Side-chain replacements in a minibinder against ZapA

The target is the cell division protein ZapA, with the sequence: MPQVEITIGGRNFEVACQEGEEQYLTSAARLLDAEAAHLSAQIGRMPESRMLLMAGLMLADRTAGLEDQLRESELELNGLRAQIEEAANRPAQRIEVPVIPQEVHDSMAEIAARAEALADQVDAQA

The starting binder, a 65-residue miniprotein, has the sequence: SEFKEFKKIVENLPESDKKESKRLLENMEFKELRKVIRRLLREHGVKPTKRSVHIFIMAQAYVLF

Structure prediction before any mutation:
Amino acid sequence: MPQVEITIGGRNFEVACQEGEEQYLTSAARLLDAEAAHLSAQIGRMPESRMLLMAGLMLADRTAGLEDQLRESELELNGLRAQIEEAANRPAQRIEVPVIPQEVHDSMAEIAARAEALADQVDAQA
Amino acid sequence: SEFKEFKKIVENLPESDKKESKRLLENMEFKELRKVIRRLLREHGVKPTKRSVHIFIMAQAYVLF
């Protein structure tokens, strides 16, 4: 069983993992280490067990916030899809070629801007 | 620092509020926890932002555990 060395809060841990899961374990450890870095910046040094507990709680809070953000984004996407479907089913009234359907198809930049604005709002909001 | 300020707020909470906050943290009820934190921050003249709420959770975890 392979051993992977991970670092969390400036402390090293050797963890056994299934073959092929080394990258997953390393990536997960980086997320926890990021929370430990935030803790160190605010509180300073603390015992290992307390650091791990608090980093885990802070990561859990961040994860819950991201899940809420994802759900909100999915609801917005579903609403936009419904608007596109409604517009596509409208009877032609006059020759006003809607720029909107083409802009929606090319609107990955708009979706990205909304996602970025939401991320900025989340960063500015508690 | 903000952490030291928030630590004092948590330390001075009524025992019933400390027990509620600890229960919410233990059960990972973060939506309800954040609602409580926003109220406490406003009561102490601190704007509830993502950053201030995050630091307040650090203070709660530090004091209550």

All structures here are computed, as is every verdict on whether a change strengthens, weakens or maintains binding; nothing is measured.

Design 1. The first replacement is M58W, in helix 4 of the binder, where the methionine nestles among the target's H38, L39, Q42 and M58. Predicted binding is greatly reduced, and the starting design remains the current lead. The tryptophan variant yields no reliable model of the complex. Methionine is slender and can bend to fit between its neighbours, so the likely difficulty is that a broad, rigid indole ring cannot fit the same space.

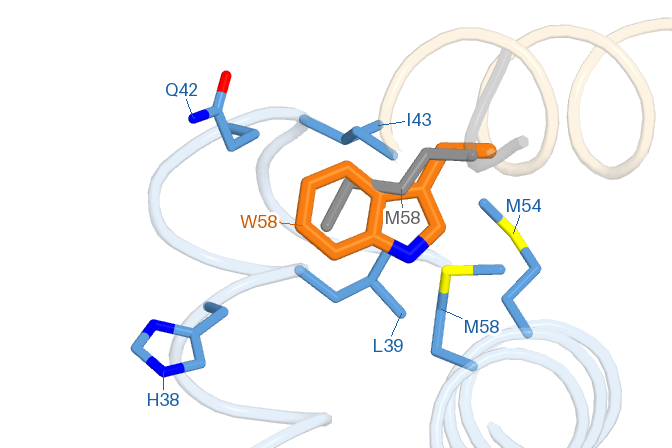
The M58W replacement beside target H38, L39, Q42, I43, M54 and M58, with the old side chain in gray, the new one in orange and target residues in blue. Here and below, any dashes link polar atoms that lie close in one sampled model; some don't hold up in repeat predictions, and the text doesn't count them.

Design 2. Y62V alters the next turn of helix 4. The tyrosine lies against the target's I43, R50 and M54, and its backbone forms a hydrogen bond with R50. This design comes out far behind in the prediction and is set aside. Its placement on the target is uncertain, leaving no new contacts to inspect. Valine is probably too short to cover the surface that the ring spans, and its branching close to the backbone is less suited to a helix.

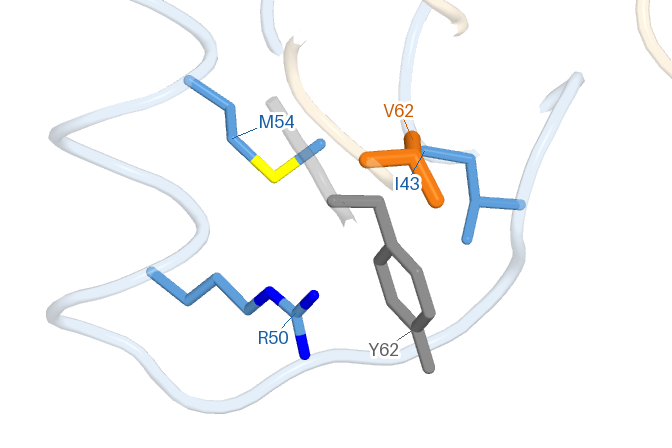
Y62V at target residues I43, R50 and M54.

Design 3. In helix 1, binder F3 rests on the target's I43, and F3L exchanges its ring for an aliphatic side chain. The replacement is predicted to diminish binding, so F3 stays. No dependable binding arrangement emerges. Leucine is also hydrophobic, which suggests that the reach or flat shape of the ring matters here.

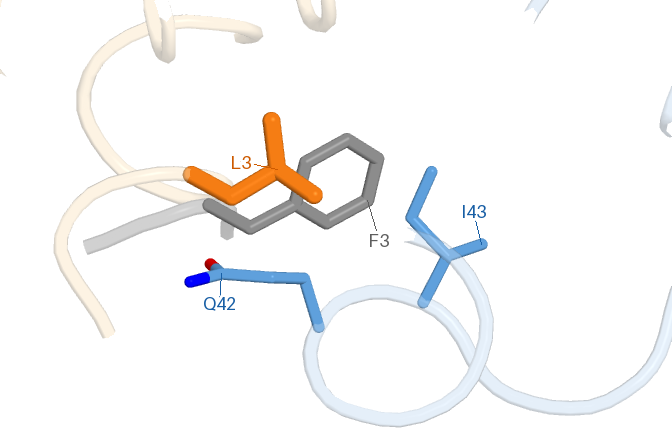
F3L shown with target Q42 and I43.

Design 4. P48A changes a binder loop residue that has no persistent contact with the target. Predicted binding is essentially unchanged, and the replacement is not kept. Alanine makes no lasting contact either. Proline restricts the backbone, but this loop apparently does not need that restraint to present the binding surface.

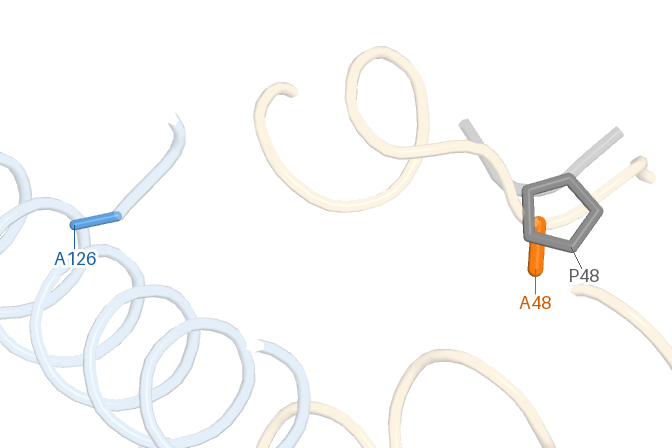
P48A, with target A126 drawn.

Design 5. R38H falls in the binder's helix 3, at an arginine that does not consistently touch the target. The design comes out level in the prediction, and the current lead stands. The histidine also stays clear of the interface. One turn away, binder R34 loses its salt bridge to target D68 and gains a hydrogen bond to the backbone of target D61. These shifts may offset each other, or may simply matter little.

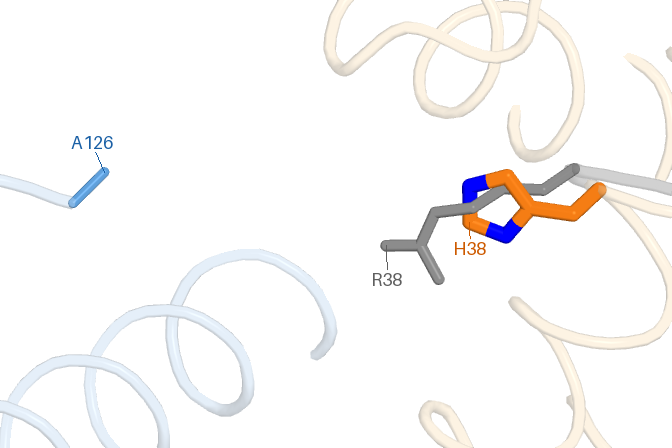
R38H, with target A126 drawn.

Design 6. F65L changes the binder's last residue, just beyond helix 4. The phenylalanine contacts target L53 and makes a backbone hydrogen bond with target R50. This design is predicted to bind better and becomes the current lead, carrying L65 forward. The leucine only grazes target R50 and L57, while binder F3 gains a contact with target Q42. The lighter contact at position 65 does not itself explain the gain. Possibly a smaller terminal residue lets the rest of the binder settle more comfortably.

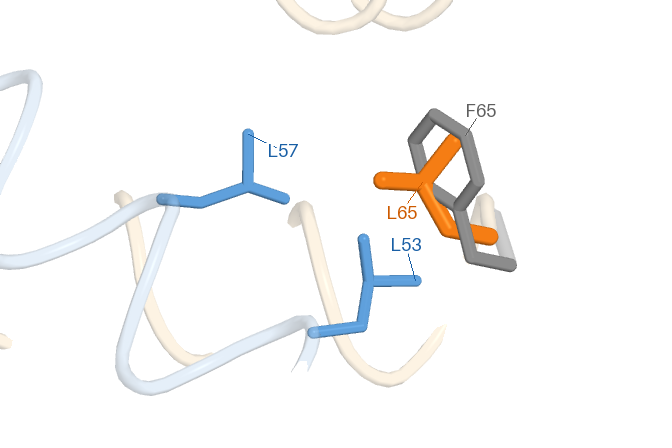
F65L near target L53 and L57.

Design 7. Y62V is now made with L65 in place. In this background the tyrosine touches target I43 and M54 and still has its backbone hydrogen bond to R50. Predicted binding is sharply reduced, and Y62 is retained. As in design 2, the complex cannot be modelled with confidence. The same result in both backgrounds strengthens the inference that this patch needs more than a small hydrophobic side chain.

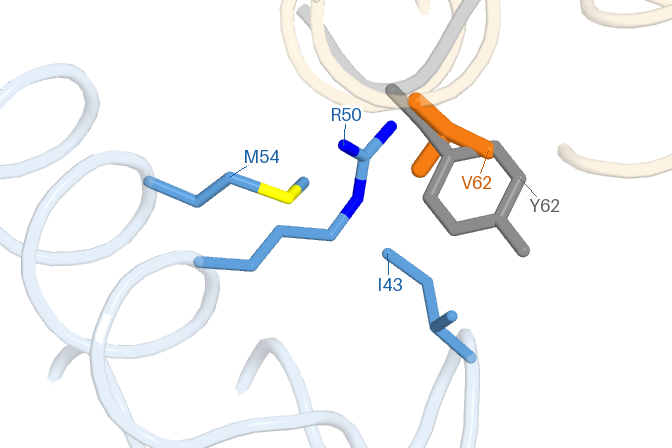
Y62V in the L65 background, with target I43, R50 and M54.

Design 8. L65R puts a long, positively charged side chain at the binder's terminus, where leucine brushes target R50 and L57. The design is predicted to bind much worse and is dropped. It has no well-defined position on the target. Repulsion from R50 is a plausible cause, as is the cost of bringing a charge near the nonpolar L57.

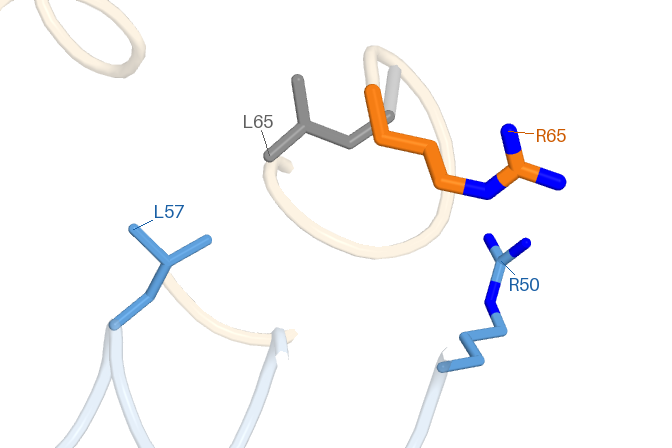
L65R beside target R50 and L57.

Design 9. F30Y adds a hydroxyl to a ring in the binder's helix 3 that lies across target A60, D61 and A64. It comes out behind the current lead in the prediction, so F30 remains. The tyrosine keeps those contacts and even adds a hydrogen bond to the backbone of target L57. An extra hydrogen bond need not be a net gain: the hydroxyl must give up water to form it, and a helical backbone already has partners of its own. That cost may outweigh the benefit here.

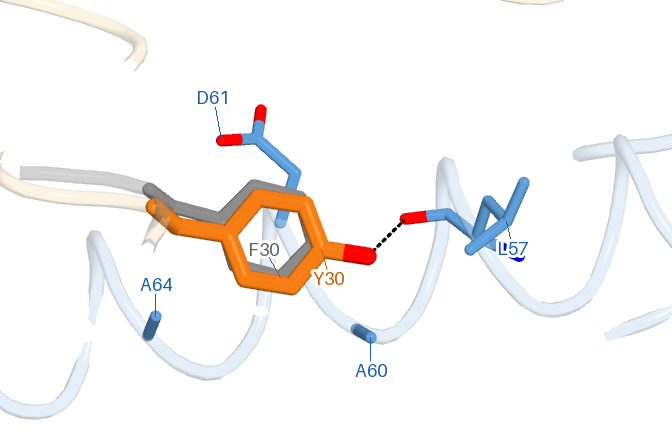
F30Y with target L57, A60, D61 and A64.

Design 10. Binder L25, in helix 2, has only a glancing contact with target L57, and L25Y enlarges it. Predicted binding is reduced, and the leucine is kept. The tyrosine makes fuller contact with L57, but binder F3 loses touch with target Q42. The added bulk may shift the binder, improving one local fit at the expense of another.

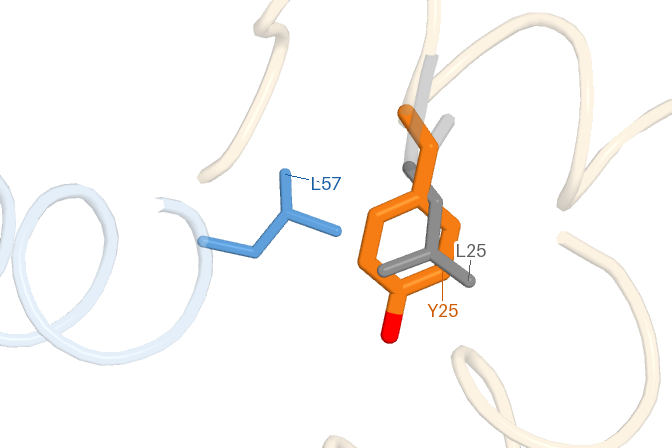
L25Y next to target L57.

Design 11. I57N places a polar side chain in the binder's helix 4, where isoleucine leans against target M58 and D61. The prediction shows no appreciable change in binding, and the current lead keeps I57. Asparagine only skims those residues, and the contact between binder M58 and target M58 also disappears. The contacts do not explain why this costs so little, but the result suggests that the isoleucine is not essential.

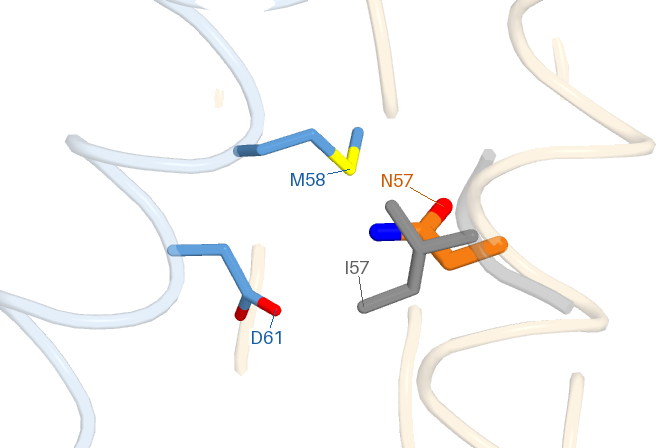
I57N with target M58 and D61.

Design 12. F3Y adds a hydroxyl to the helix 1 ring, which in the current lead touches target Q42 and I43. The variant is predicted to bind about equally well and is not adopted. Tyrosine preserves the contacts with Q42 and I43. The shared aromatic ring seems to do the work, and a hydroxyl is tolerated here in a way that it is not at binder position 30.

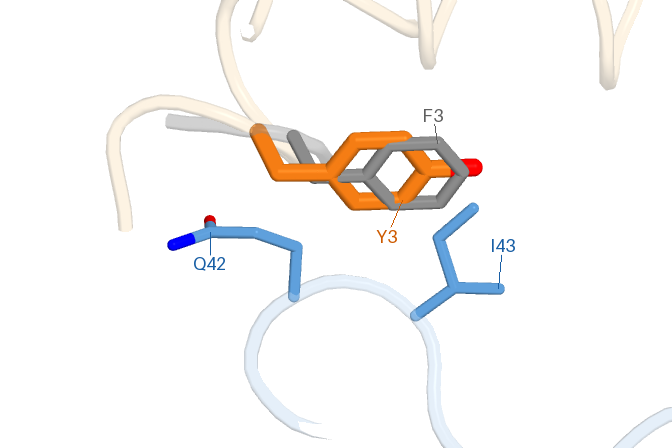
F3Y against target Q42 and I43.

Design 13. L65Q introduces a neutral, polar residue in place of the leucine that lightly contacts target R50 and L57. This replacement is predicted to diminish binding, and L65 stays. Glutamine lies against target L53, and binder F3 loses its contact with target Q42, a pattern also seen with the original F65. Touching L53 therefore seems to bring no advantage. Of the residues tried here, the compact, nonpolar leucine may interfere least with the fit elsewhere.

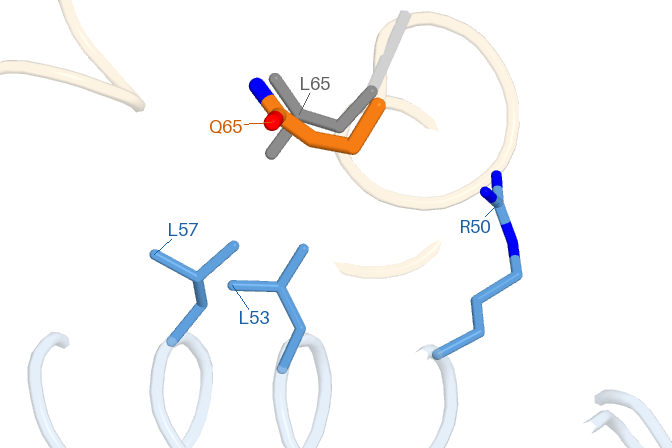
L65Q among target R50, L53 and L57.

Design 14. F3I puts a branched aliphatic residue where the binder's ring meets target Q42 and I43. The design falls far behind in the prediction and is discarded. No trustworthy model of the complex results. With leucine also unfavorable and tyrosine neutral, position 3 appears to need an aromatic ring. Isoleucine's branching near the backbone may be a further handicap.

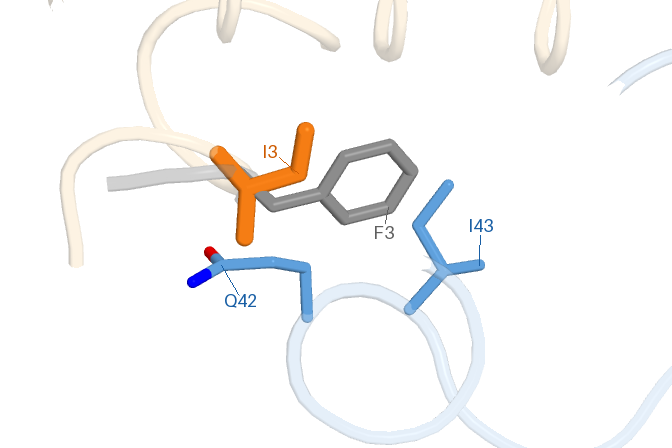
F3I at target Q42 and I43.

Design 15. H54R changes a residue in the binder's helix 4 whose histidine ring rests against target M58. The replacement is predicted to boost binding greatly, and this design becomes the current lead, with both R54 and L65. Arginine forms salt bridges with target E35 and D61, donates a hydrogen bond to the backbone of target M58, and lies along the target's M58 and R62. Its length and broad, charged tip probably let it reach acidic partners that histidine cannot. These gains seem to outweigh the nearby positive charge of R62.

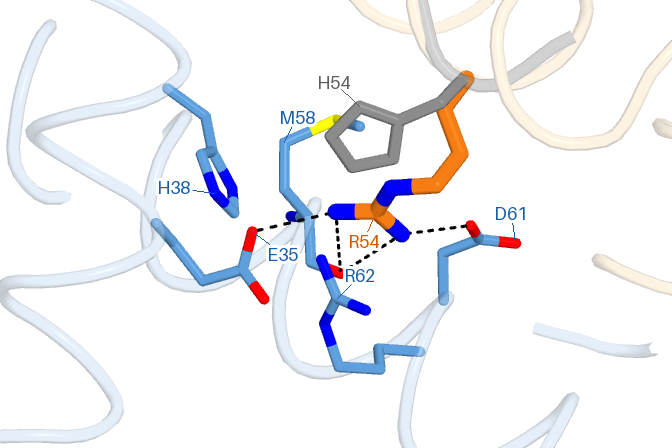
H54R with target E35, H38, M58, D61 and R62.

Design 16. R54K keeps the positive charge on the binder side chain that links target E35, D61 and the M58 backbone. The lysine variant is predicted to bind worse, so arginine is retained. Lysine keeps the E35 salt bridge and the contact with M58, and finds a hydrogen bond to target H38. It loses the D61 salt bridge, the backbone hydrogen bond and its snug contact with target R62, whose like charge remains close. Charge alone is apparently insufficient: arginine's guanidinium group can engage partners in several directions more readily than lysine's compact amino group.

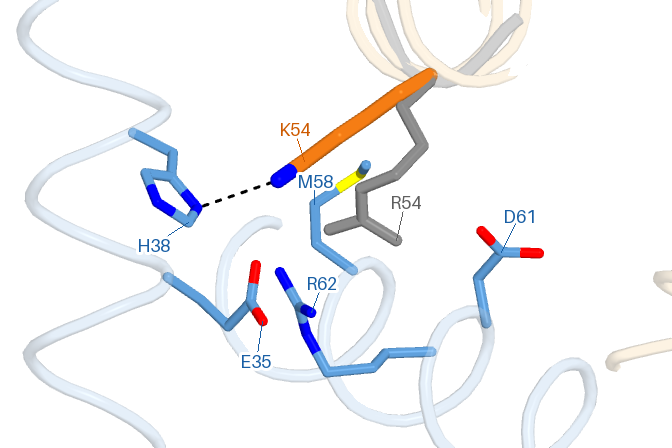
R54K with target E35, H38, M58, D61 and R62.

Design 17. Y62F removes the hydroxyl from the binder ring that covers target I43 and M54, at the position whose backbone bonds to target R50. Predicted binding holds steady, and the current lead keeps its tyrosine. Phenylalanine reproduces all these contacts, including the hydrogen bond, which does not involve the binder's side chain. Taken with the valine results, this points to the ring as the important feature and the hydroxyl as dispensable.

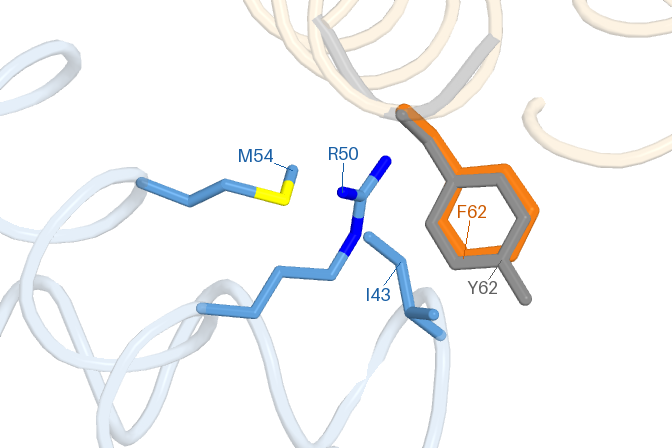
Y62F with target I43, R50 and M54.

Design 18. R54S substitutes a short, uncharged residue for the binder arginine that pairs with target E35 and D61 and contacts M58 and R62. Predicted binding drops steeply, and R54 stays. Serine makes only faint contact with target M58, and the salt bridges and backbone hydrogen bond are gone. A polar group seems of little use here without the length and charge to engage the acidic residues.

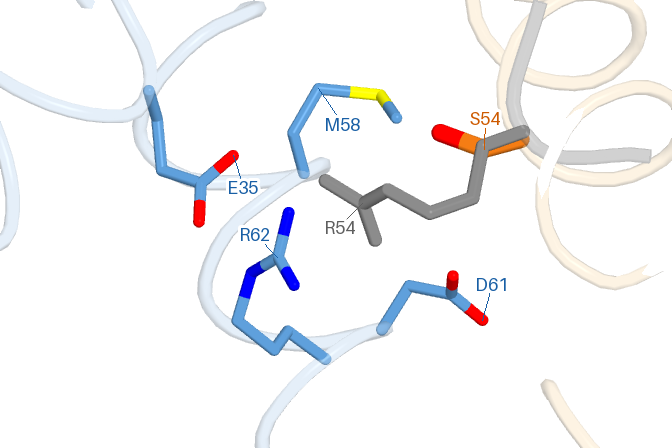
R54S with target E35, M58, D61 and R62.

The best design overall is design 15, which combines F65L and H54R. It is predicted to bind far better than the starting binder, and its interface is modelled with confidence. Its sequence is: SEFKEFKKIVENLPESDKKESKRLLENMEFKELRKVIRRLLREHGVKPTKRSVRIFIMAQAYVLL

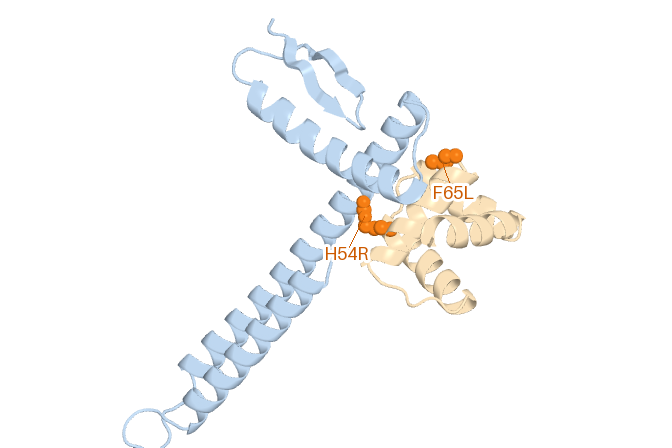
The whole final complex, with the target in pale blue, the binder in pale orange and the side chains that differ from the start as orange spheres.

Against this helical face of ZapA, the predictions favor well-fitted nonpolar side chains together with a long, positively charged one. At binder position 54 they prefer arginine, which joins target E35 and D61, over lysine, histidine or serine. They favor methionine over tryptophan at position 58, among target H38, L39, Q42 and M58. Aromatic rings are preferred at position 3, against target Q42 and I43, and at position 62, against target I43 and M54, with phenylalanine and tyrosine serving about equally. Position 30, over target A60, D61 and A64, does better with phenylalanine, and terminal position 65 with leucine. Binder R34 pairs with target D61 and D68, and binder I55 and A61 add contacts, but these positions are untested. Positions 38, 48 and 57 tolerate the replacements tried.

The predictions argue against trading the rings at 3 and 62 for smaller aliphatic residues, adding aromatic bulk at 25 or 58, adding a hydroxyl at 30, or placing a polar or positive side chain at 65, near target R50. They also caution against judging a replacement by its own contacts, since a new hydrogen bond or a closer fit at one position can accompany weaker predicted binding overall.